The DUF2795 domain-containing protein from Fibrobacter sp. presents a site where greasy and charged side chains lie close together, on helices flanked by proline-rich loops. A binder must cover the nonpolar parts without stripping water from polar groups that it cannot pair with. Here a nanobody is varied by one or two swaps at a time, and each variant is compared with the best design so far, the incumbent. All structures and binding effects described are computed, and none is measured.

Target sequence: MAEKANPIDVEQVLKNTSFPASKNQLVQYVRDLHAAPEIVSALEKIPNRNYKSAAEAARETFNPEEGPLPRGLDSCDD

Starting nanobody: EVQLQASGGGFVQPGGSLRLSCAASGSISEIEVVGWFRQAPGKEREFVSAIFLSFEDFSYYADSVKGRFTISRDNSKNTVYLQMNSLRAEDTATYYCAPLRYYTGSRPKYYWGQGTQVTVSS

A model of the two together, with the target as the first chain:
Amino acid sequence: MAEKANPIDVEQVLKNTSFPASKNQLVQYVRDLHAAPEIVSALEKIPNRNYKSAAEAARETFNPEEGPLPRGLDSCDD
Amino acid sequence: EVQLQASGGGFVQPGGSLRLSCAASGSISEIEVVGWFRQAPGKEREFVSAIFLSFEDFSYYADSVKGRFTISRDNSKNTVYLQMNSLRAEDTATYYCAPLRYYTGSRPKYYWGQGTQVTVSS
Repeated sequence: MAEKANPIDVEQVLKNTSFPASKNQLVQYVRDLHAAPEIVSALEKIPNRNYKSAAEAARETFNPEEGPLPRGLDSCDD
Repeated sequence: EVQLQASGGGFVQPGGSLRLSCAASGSISEIEVVGWFRQAPGKEREFVSAIFLSFEDFSYYADSVKGRFTISRDNSKNTVYLQMNSLRAEDTATYYCAPLRYYTGSRPKYYWGQGTQVTVSS
């Protein structure tokens, strides 16, 4: 059950955090909340910079080449 | 069950613009992500753009369309738009929109409609 985090779930977990925030501050925040492992892992992979909002950080956890795109379609062949 | 239907395609000159619409035909309460994809004859379907619908929406674009296409939504109708500017011949394709469900614990399920044809030619 090693699923990638849903970026919407990442945004929700960060909803009440203080912004702007660095990558490290976001990672520490979600670890302190005991967030799901996939959410922590997703935030550990975002670019190392400051973020202005939960949406900005969550957006960086999704990669169009890897995310919920056509690869998921292979499992939903019609 | 939610099905999305793309519309708004047509014939346009290079450099022109079109706006595509993606409208739901059922309950829309469970749509988390809307994606636009396109497929030209003899090619595989490719990702164009996606919008994640949340308290603060965020969106993504394929490199080939960045700066030219804009994805947005109509707050009152849950209709998603793809504004296509500076169109090129290589943008010619059938365009599809689909709901993308990104569940932890479940595989995403995609609903493909008939699409809408966009033809860019002089």

Numbering runs sequentially along each chain and follows no antibody scheme. Every swap is in the binder.

In the starting model, the binder's CDR2 lies against the target's helices, with F52 on target P7, I8 and F62. Framework residues F37, F47 and Y60, along with CDR3, meet the target's loops.

## Step 1: Position 56

E56Y is predicted to diminish binding sharply. The binder's E56, in CDR2, rests on target A55 near the like charge of target E11, so removing the acid might seem helpful. Yet the variant cannot be placed with confidence. The ring may be too bulky here, though the contacts do not settle the cause.

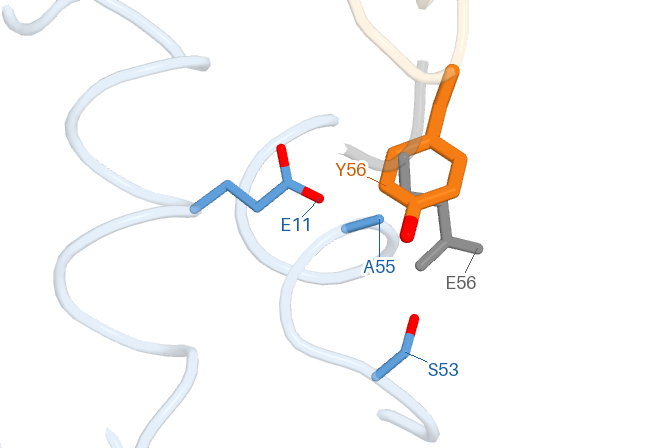
E56Y is shown with target E11, S53 and A55, with the old side chain gray, the new one orange and target residues blue. Each close-up shows one of several predicted models, with close polar atoms joined by dashes; a bond that most other predictions lack is treated as absent in the text.

## Step 2: Positions 58 and 103

F58G with Y103D is inferior by the score, and its pose is uncertain. The binder's F58, in CDR2, covers target P7, E11, A55, A58 and R59, whereas Y103 in CDR3 has no consistent partner. Glycine probably leaves that helical surface bare, although the new acid could also contribute.

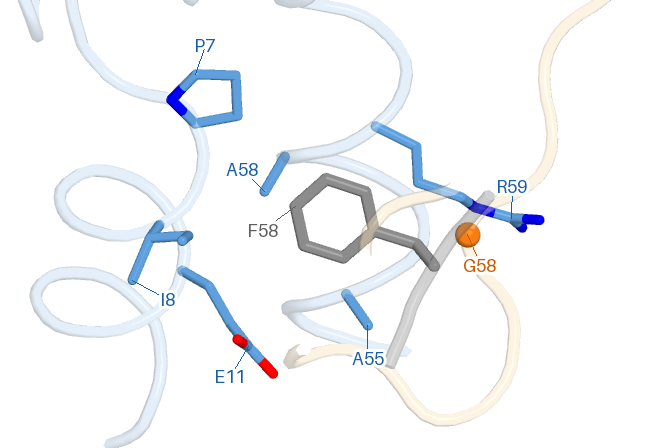
F58G is shown among target P7, I8, E11, A55, A58 and R59.

## Step 3: Positions 100 and 102

Together, L100Y and Y102Q are predicted to diminish binding. In the incumbent's CDR3, L100 meets target L69, while Y102 spreads over target K4 through P7 and P68, its backbone hydrogen-bonded to N6. No reliable pose emerges, so crowding at 100 cannot be separated from loss of the ring at 102.

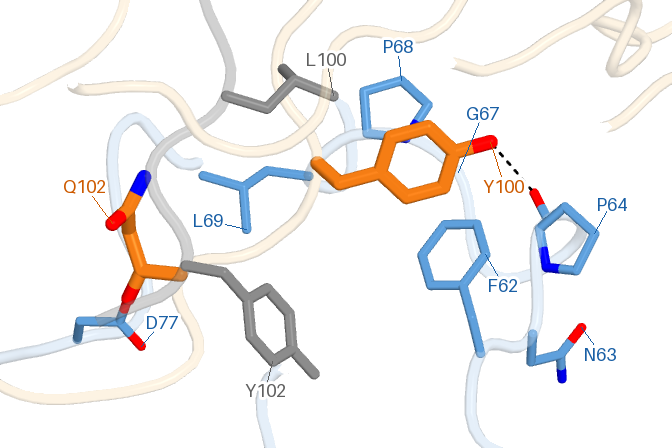
Y102Q and L100Y are shown with target F62, N63, P64, G67, P68, L69 and D77.

## Step 4: Positions 55 and 106

The pair F55L and S106G is inferior by the score, with no dependable placement. The binder's F55, in CDR2, lies across target E11, Q12 and K15, while S106 in CDR3 makes no lasting contact. A flat ring may cover the carbon stems of those polar residues better than leucine does, or glycine may loosen CDR3.

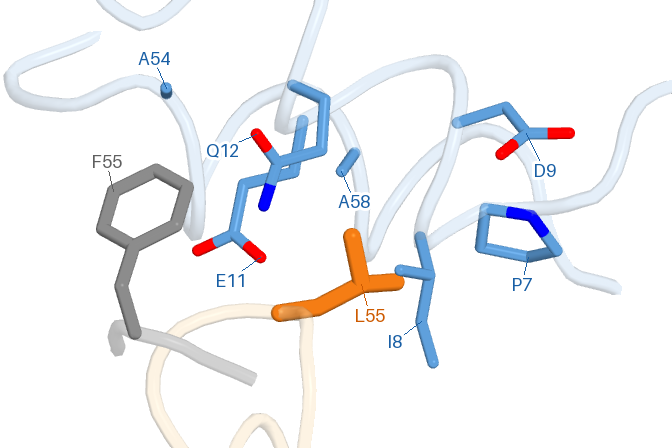
F55L, with the variant laid onto the earlier pose, is shown near target P7, I8, D9, E11, Q12, A54 and A58.

## Step 5: Positions 32 and 102

Combining E32T with Y102Q is predicted to diminish binding, and the pose is again unresolved. The binder's E32, in CDR1, hydrogen-bonds to target N6 and leans on I8, and threonine may be too short to do the same. Y102 also engages N6, so both swaps disturb one patch.

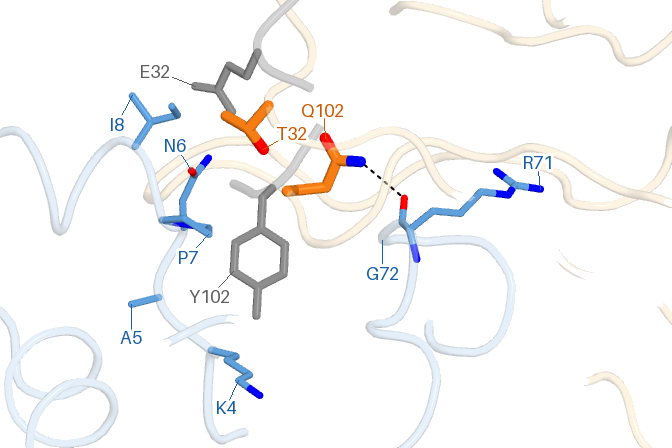
Y102Q and E32T are shown with target K4 through I8, R71 and G72.

## Step 6: Positions 58 and 107

F58I with R107I is predicted to boost binding, and both swaps enter the incumbent. The binder's I58 keeps the ring's contacts with target P7, E11, A55 and R59, giving up only A58, which suggests that a compact hydrophobe suffices. In CDR3, R107 has no regular partner and I107 just grazes target C76. Neither swap can be credited alone.

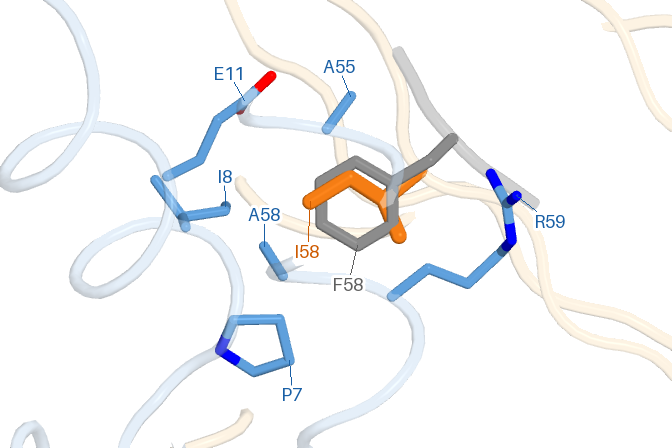
F58I is shown among target P7, I8, E11, A55, A58 and R59.

## Step 7: Positions 55 and 101

F55S with R101E is far inferior by the score and yields no trustworthy pose. Serine is too small to span target E11, Q12 and K15 as the binder's F55 does. R101 in CDR3 only brushes target P70, but reversing its charge near an acidic target may add to the loss.

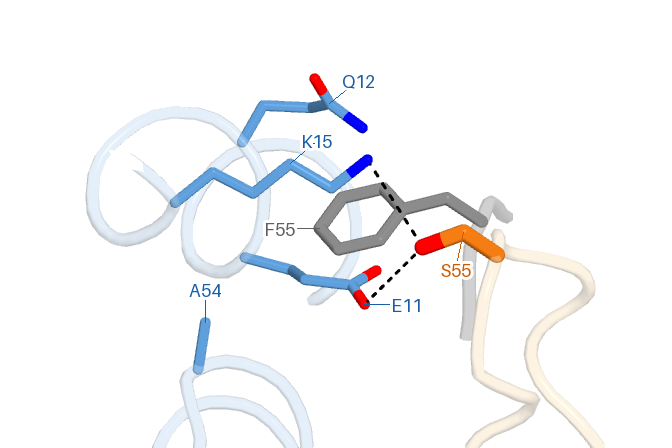
F55S is shown with target E11, Q12, K15 and A54.

## Step 8: Positions 54 and 102

Swapping in S54L and Y102V is predicted to diminish binding greatly. The binder's S54, in CDR2, sits against target I8 and hydrogen-bonds to E11. Y102 in this incumbent contacts target A5, N6, P7 and F62 and bonds to the A5 backbone. Neither new side chain can hydrogen-bond, and leucine may crowd the helix, but no firm pose is available to check this.

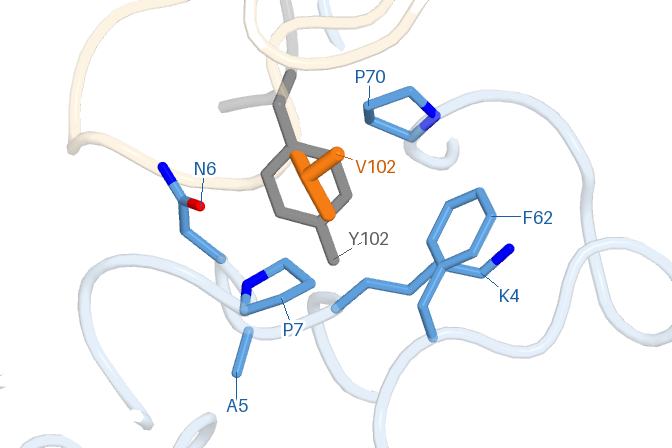
Y102V is shown with target K4 through P7, F62 and P70.

## Step 9: Positions 54 and 58

S54Y and I58N together are markedly inferior by the score, leaving the placement in doubt. Tyrosine puts a large ring where the binder's serine fits against target I8 and E11. Asparagine brings a polar amide to where I58 covers target P7 and A55. Crowding and poor desolvation are both plausible causes.

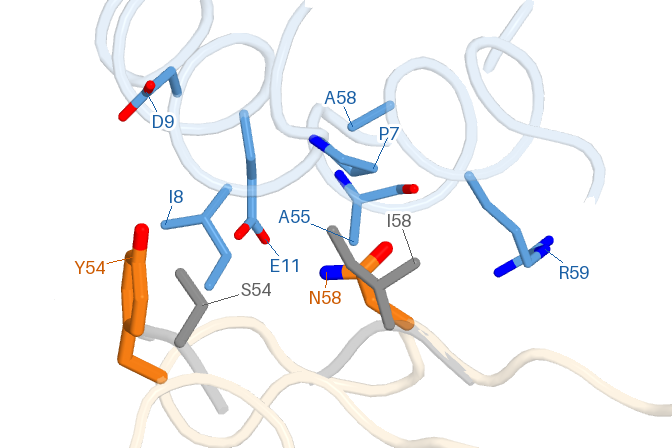
I58N and S54Y, with the variant laid onto the earlier pose, are shown near target P7, I8, D9, E11, A55, A58 and R59.

## Step 10: Positions 102 and 110

Y102N with Y110T leaves predicted binding essentially unchanged, and the incumbent stays. The binder's N102 keeps none of the tyrosine's contacts. In CDR3, Y110 skims target R71, G72, L73 and C76, whereas T110 skims only S75. The pose shifts, which may compensate, so a ring at 102 is not indispensable in every arrangement.

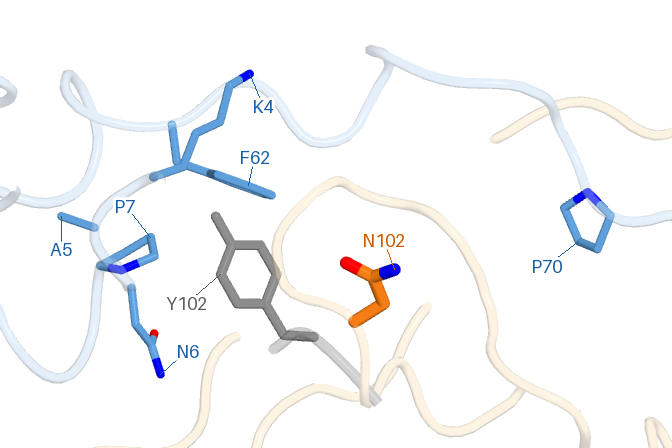
Y102N is shown with target K4 through P7, F62 and P70.

## Step 11: Position 109

K109V is neutral by the score and is not kept. Neither lysine nor valine at this CDR3 position holds a contact with the target, which probably explains why the charge matters so little.

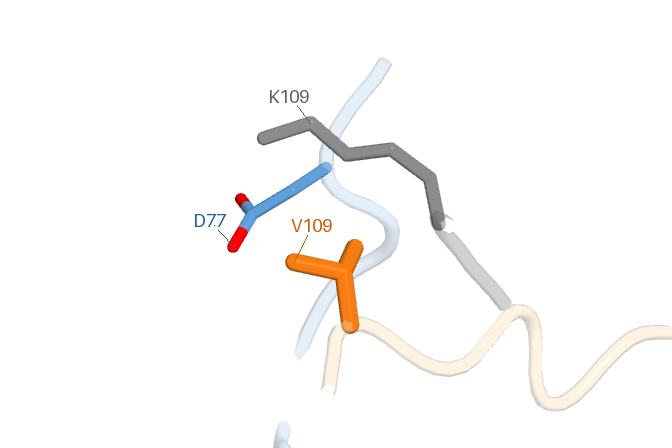
K109V, with the old binder laid onto the new pose, is shown near target D77.

## Step 12: Position 54

S54G makes no appreciable difference to predicted binding, so serine remains. Glycine only grazes target I8 and E11, and the hydroxyl's bond to E11 is gone, but the backbone of the binder's F55 now bonds to E11 instead. Set beside the leucine and tyrosine variants, this suggests that smallness matters more here than the hydroxyl.

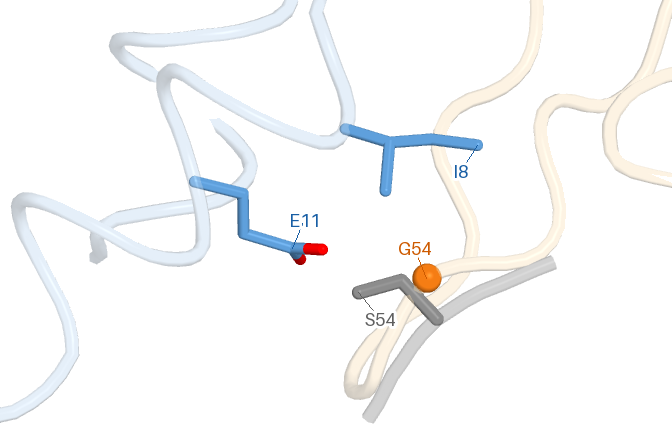
S54G is shown with target I8 and E11.

## Step 13: Positions 55 and 102

The combination of F55V and Y102R is predicted to diminish binding steeply, and no convincing pose forms. Valine offers less surface to target E11, Q12 and K15, while arginine brings a charge to the binder's contact with target P7 and F62. Either loss of a ring could be responsible.

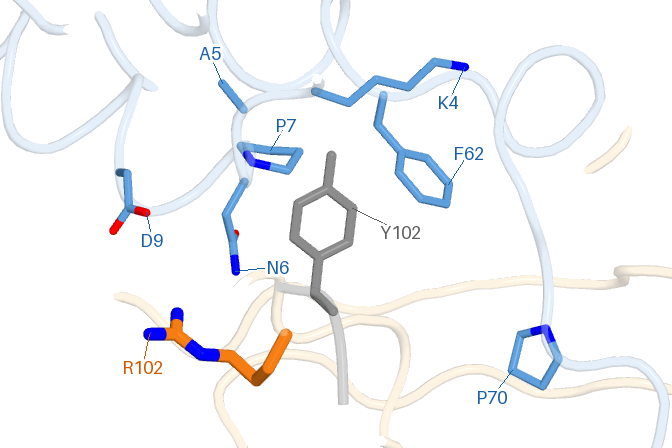
Y102R is shown with target K4 through P7, D9, F62 and P70.

## Step 14: Positions 102 and 105

Y102F with G105Q is superior by the score, and both swaps are carried forward. The binder's F102 loses the hydrogen bond to the target's A5 backbone but still covers A5, N6, P7 and F62, and adds K4. The hydroxyl thus seems dispensable. Position 105 in CDR3 has no stable contact before or after, though it could influence the loop's shape and share the credit.

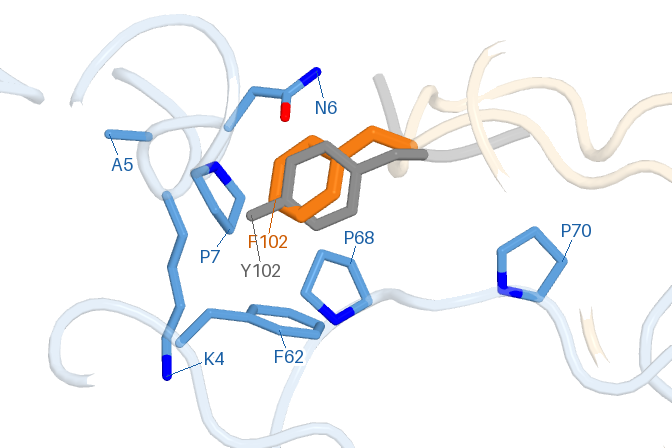
Y102F is shown with target K4 through P7, F62, P68 and P70.

## Step 15: Positions 53 and 58

L53R plus I58Y is strongly inferior by the score, with an indeterminate pose. The binder's L53, in CDR2, lightly touches target I8, an unpromising neighbor for a charge. At 58, phenylalanine is accommodated in the starting design, so a ring alone is an unlikely explanation. Tyrosine's hydroxyl near target P7 and A55, or the arginine, may be at fault.

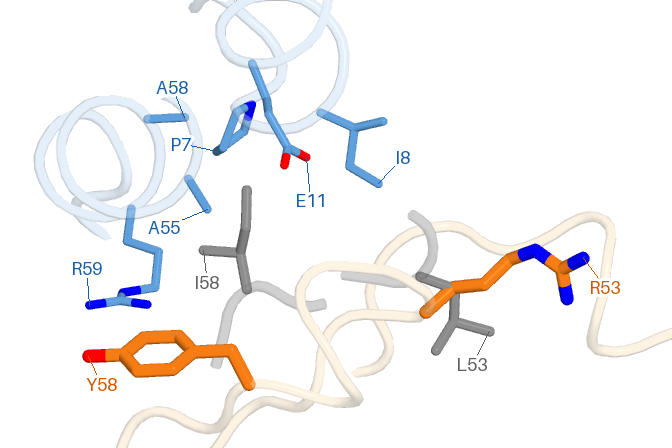
I58Y and L53R are shown with target P7, I8, E11, A55, A58 and R59.

## Step 16: Positions 108 and 111

With P108S and Y111E, predicted binding holds level, and neither swap is kept. In the binder's CDR3, S108 picks up glancing contacts with target G72 and L73 that proline lacks, while E111 loses the tyrosine's faint touch on L73. Both changes appear peripheral.

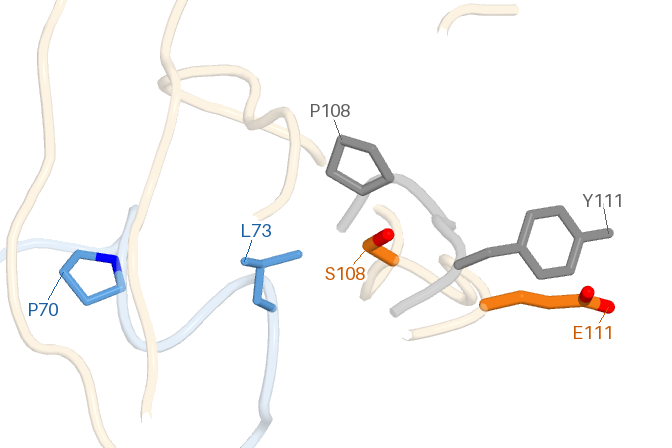
P108S and Y111E are shown with target P70 and L73.

## Step 17: Position 111

Y111L is predicted to boost binding and joins the incumbent. Leucine gives up the faint contact with target L73 and makes none of its own. Elsewhere, the binder's F37 regains its starting contact with target P70, and Y103 hydrogen-bonds to the target's K4 backbone. The benefit therefore seems indirect, perhaps through a resettling of CDR3.

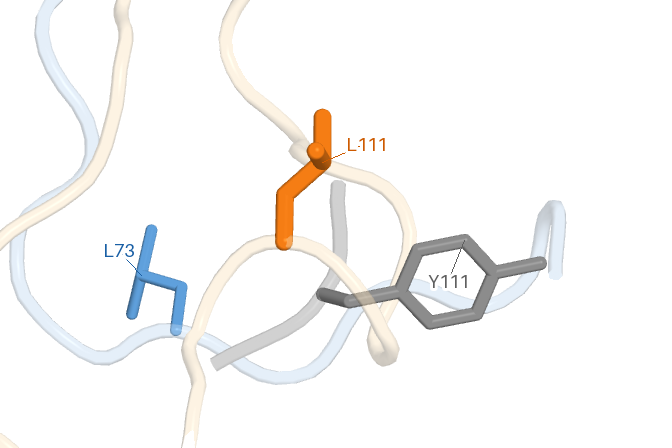
Y111L is shown with target L73.

## The resulting design

The best design carries F58I, Y102F, G105Q, R107I and Y111L. It is far superior to the start by the score, although its modelled interface is only moderately confident. In this model, the binder's Q105 reaches target P68, I107 reaches P70 and K109 reaches D78.

Final nanobody: EVQLQASGGGFVQPGGSLRLSCAASGSISEIEVVGWFRQAPGKEREFVSAIFLSFEDISYYADSVKGRFTISRDNSKNTVYLQMNSLRAEDTATYYCAPLRFYTQSIPKYLWGQGTQVTVSS

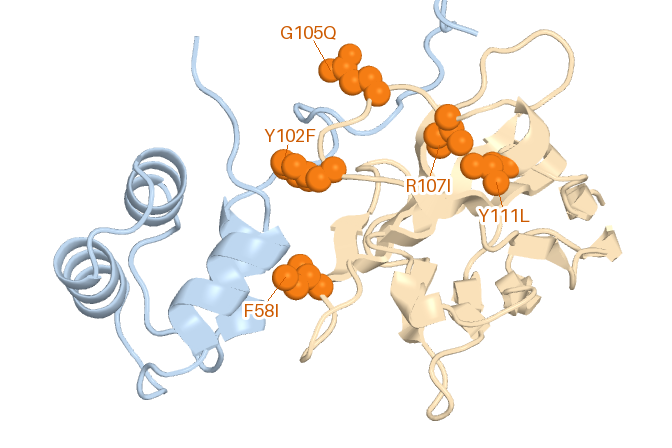
The whole final complex is shown with the target pale blue, the binder pale orange and side chains that differ from the start as orange spheres.

## What this target wants

On the target's helices, the predictions favor a closely fitted CDR2: phenylalanine at 55 across target E11, Q12 and K15, a small residue at 54, and a hydrophobe such as isoleucine at 58 over target P7 and A55. Glutamate at 56 is preferred to tyrosine despite the nearby acid.

On the target's loops, they favor phenylalanine at 102 against K4 through P7 and F62, with the binder's E32 and Y103 supplying hydrogen bonds nearby. Leucine at 111 appears to help from outside the interface. The binder's F37, F47, F52 and Y60 cover target prolines and other nonpolar residues, but are never varied.

The predictions disfavor bulk at 54, smaller side chains at 55, glycine or polar groups at 58, and glutamine, valine or arginine at 102. These cautions all come from paired swaps, so each is an inference about its position.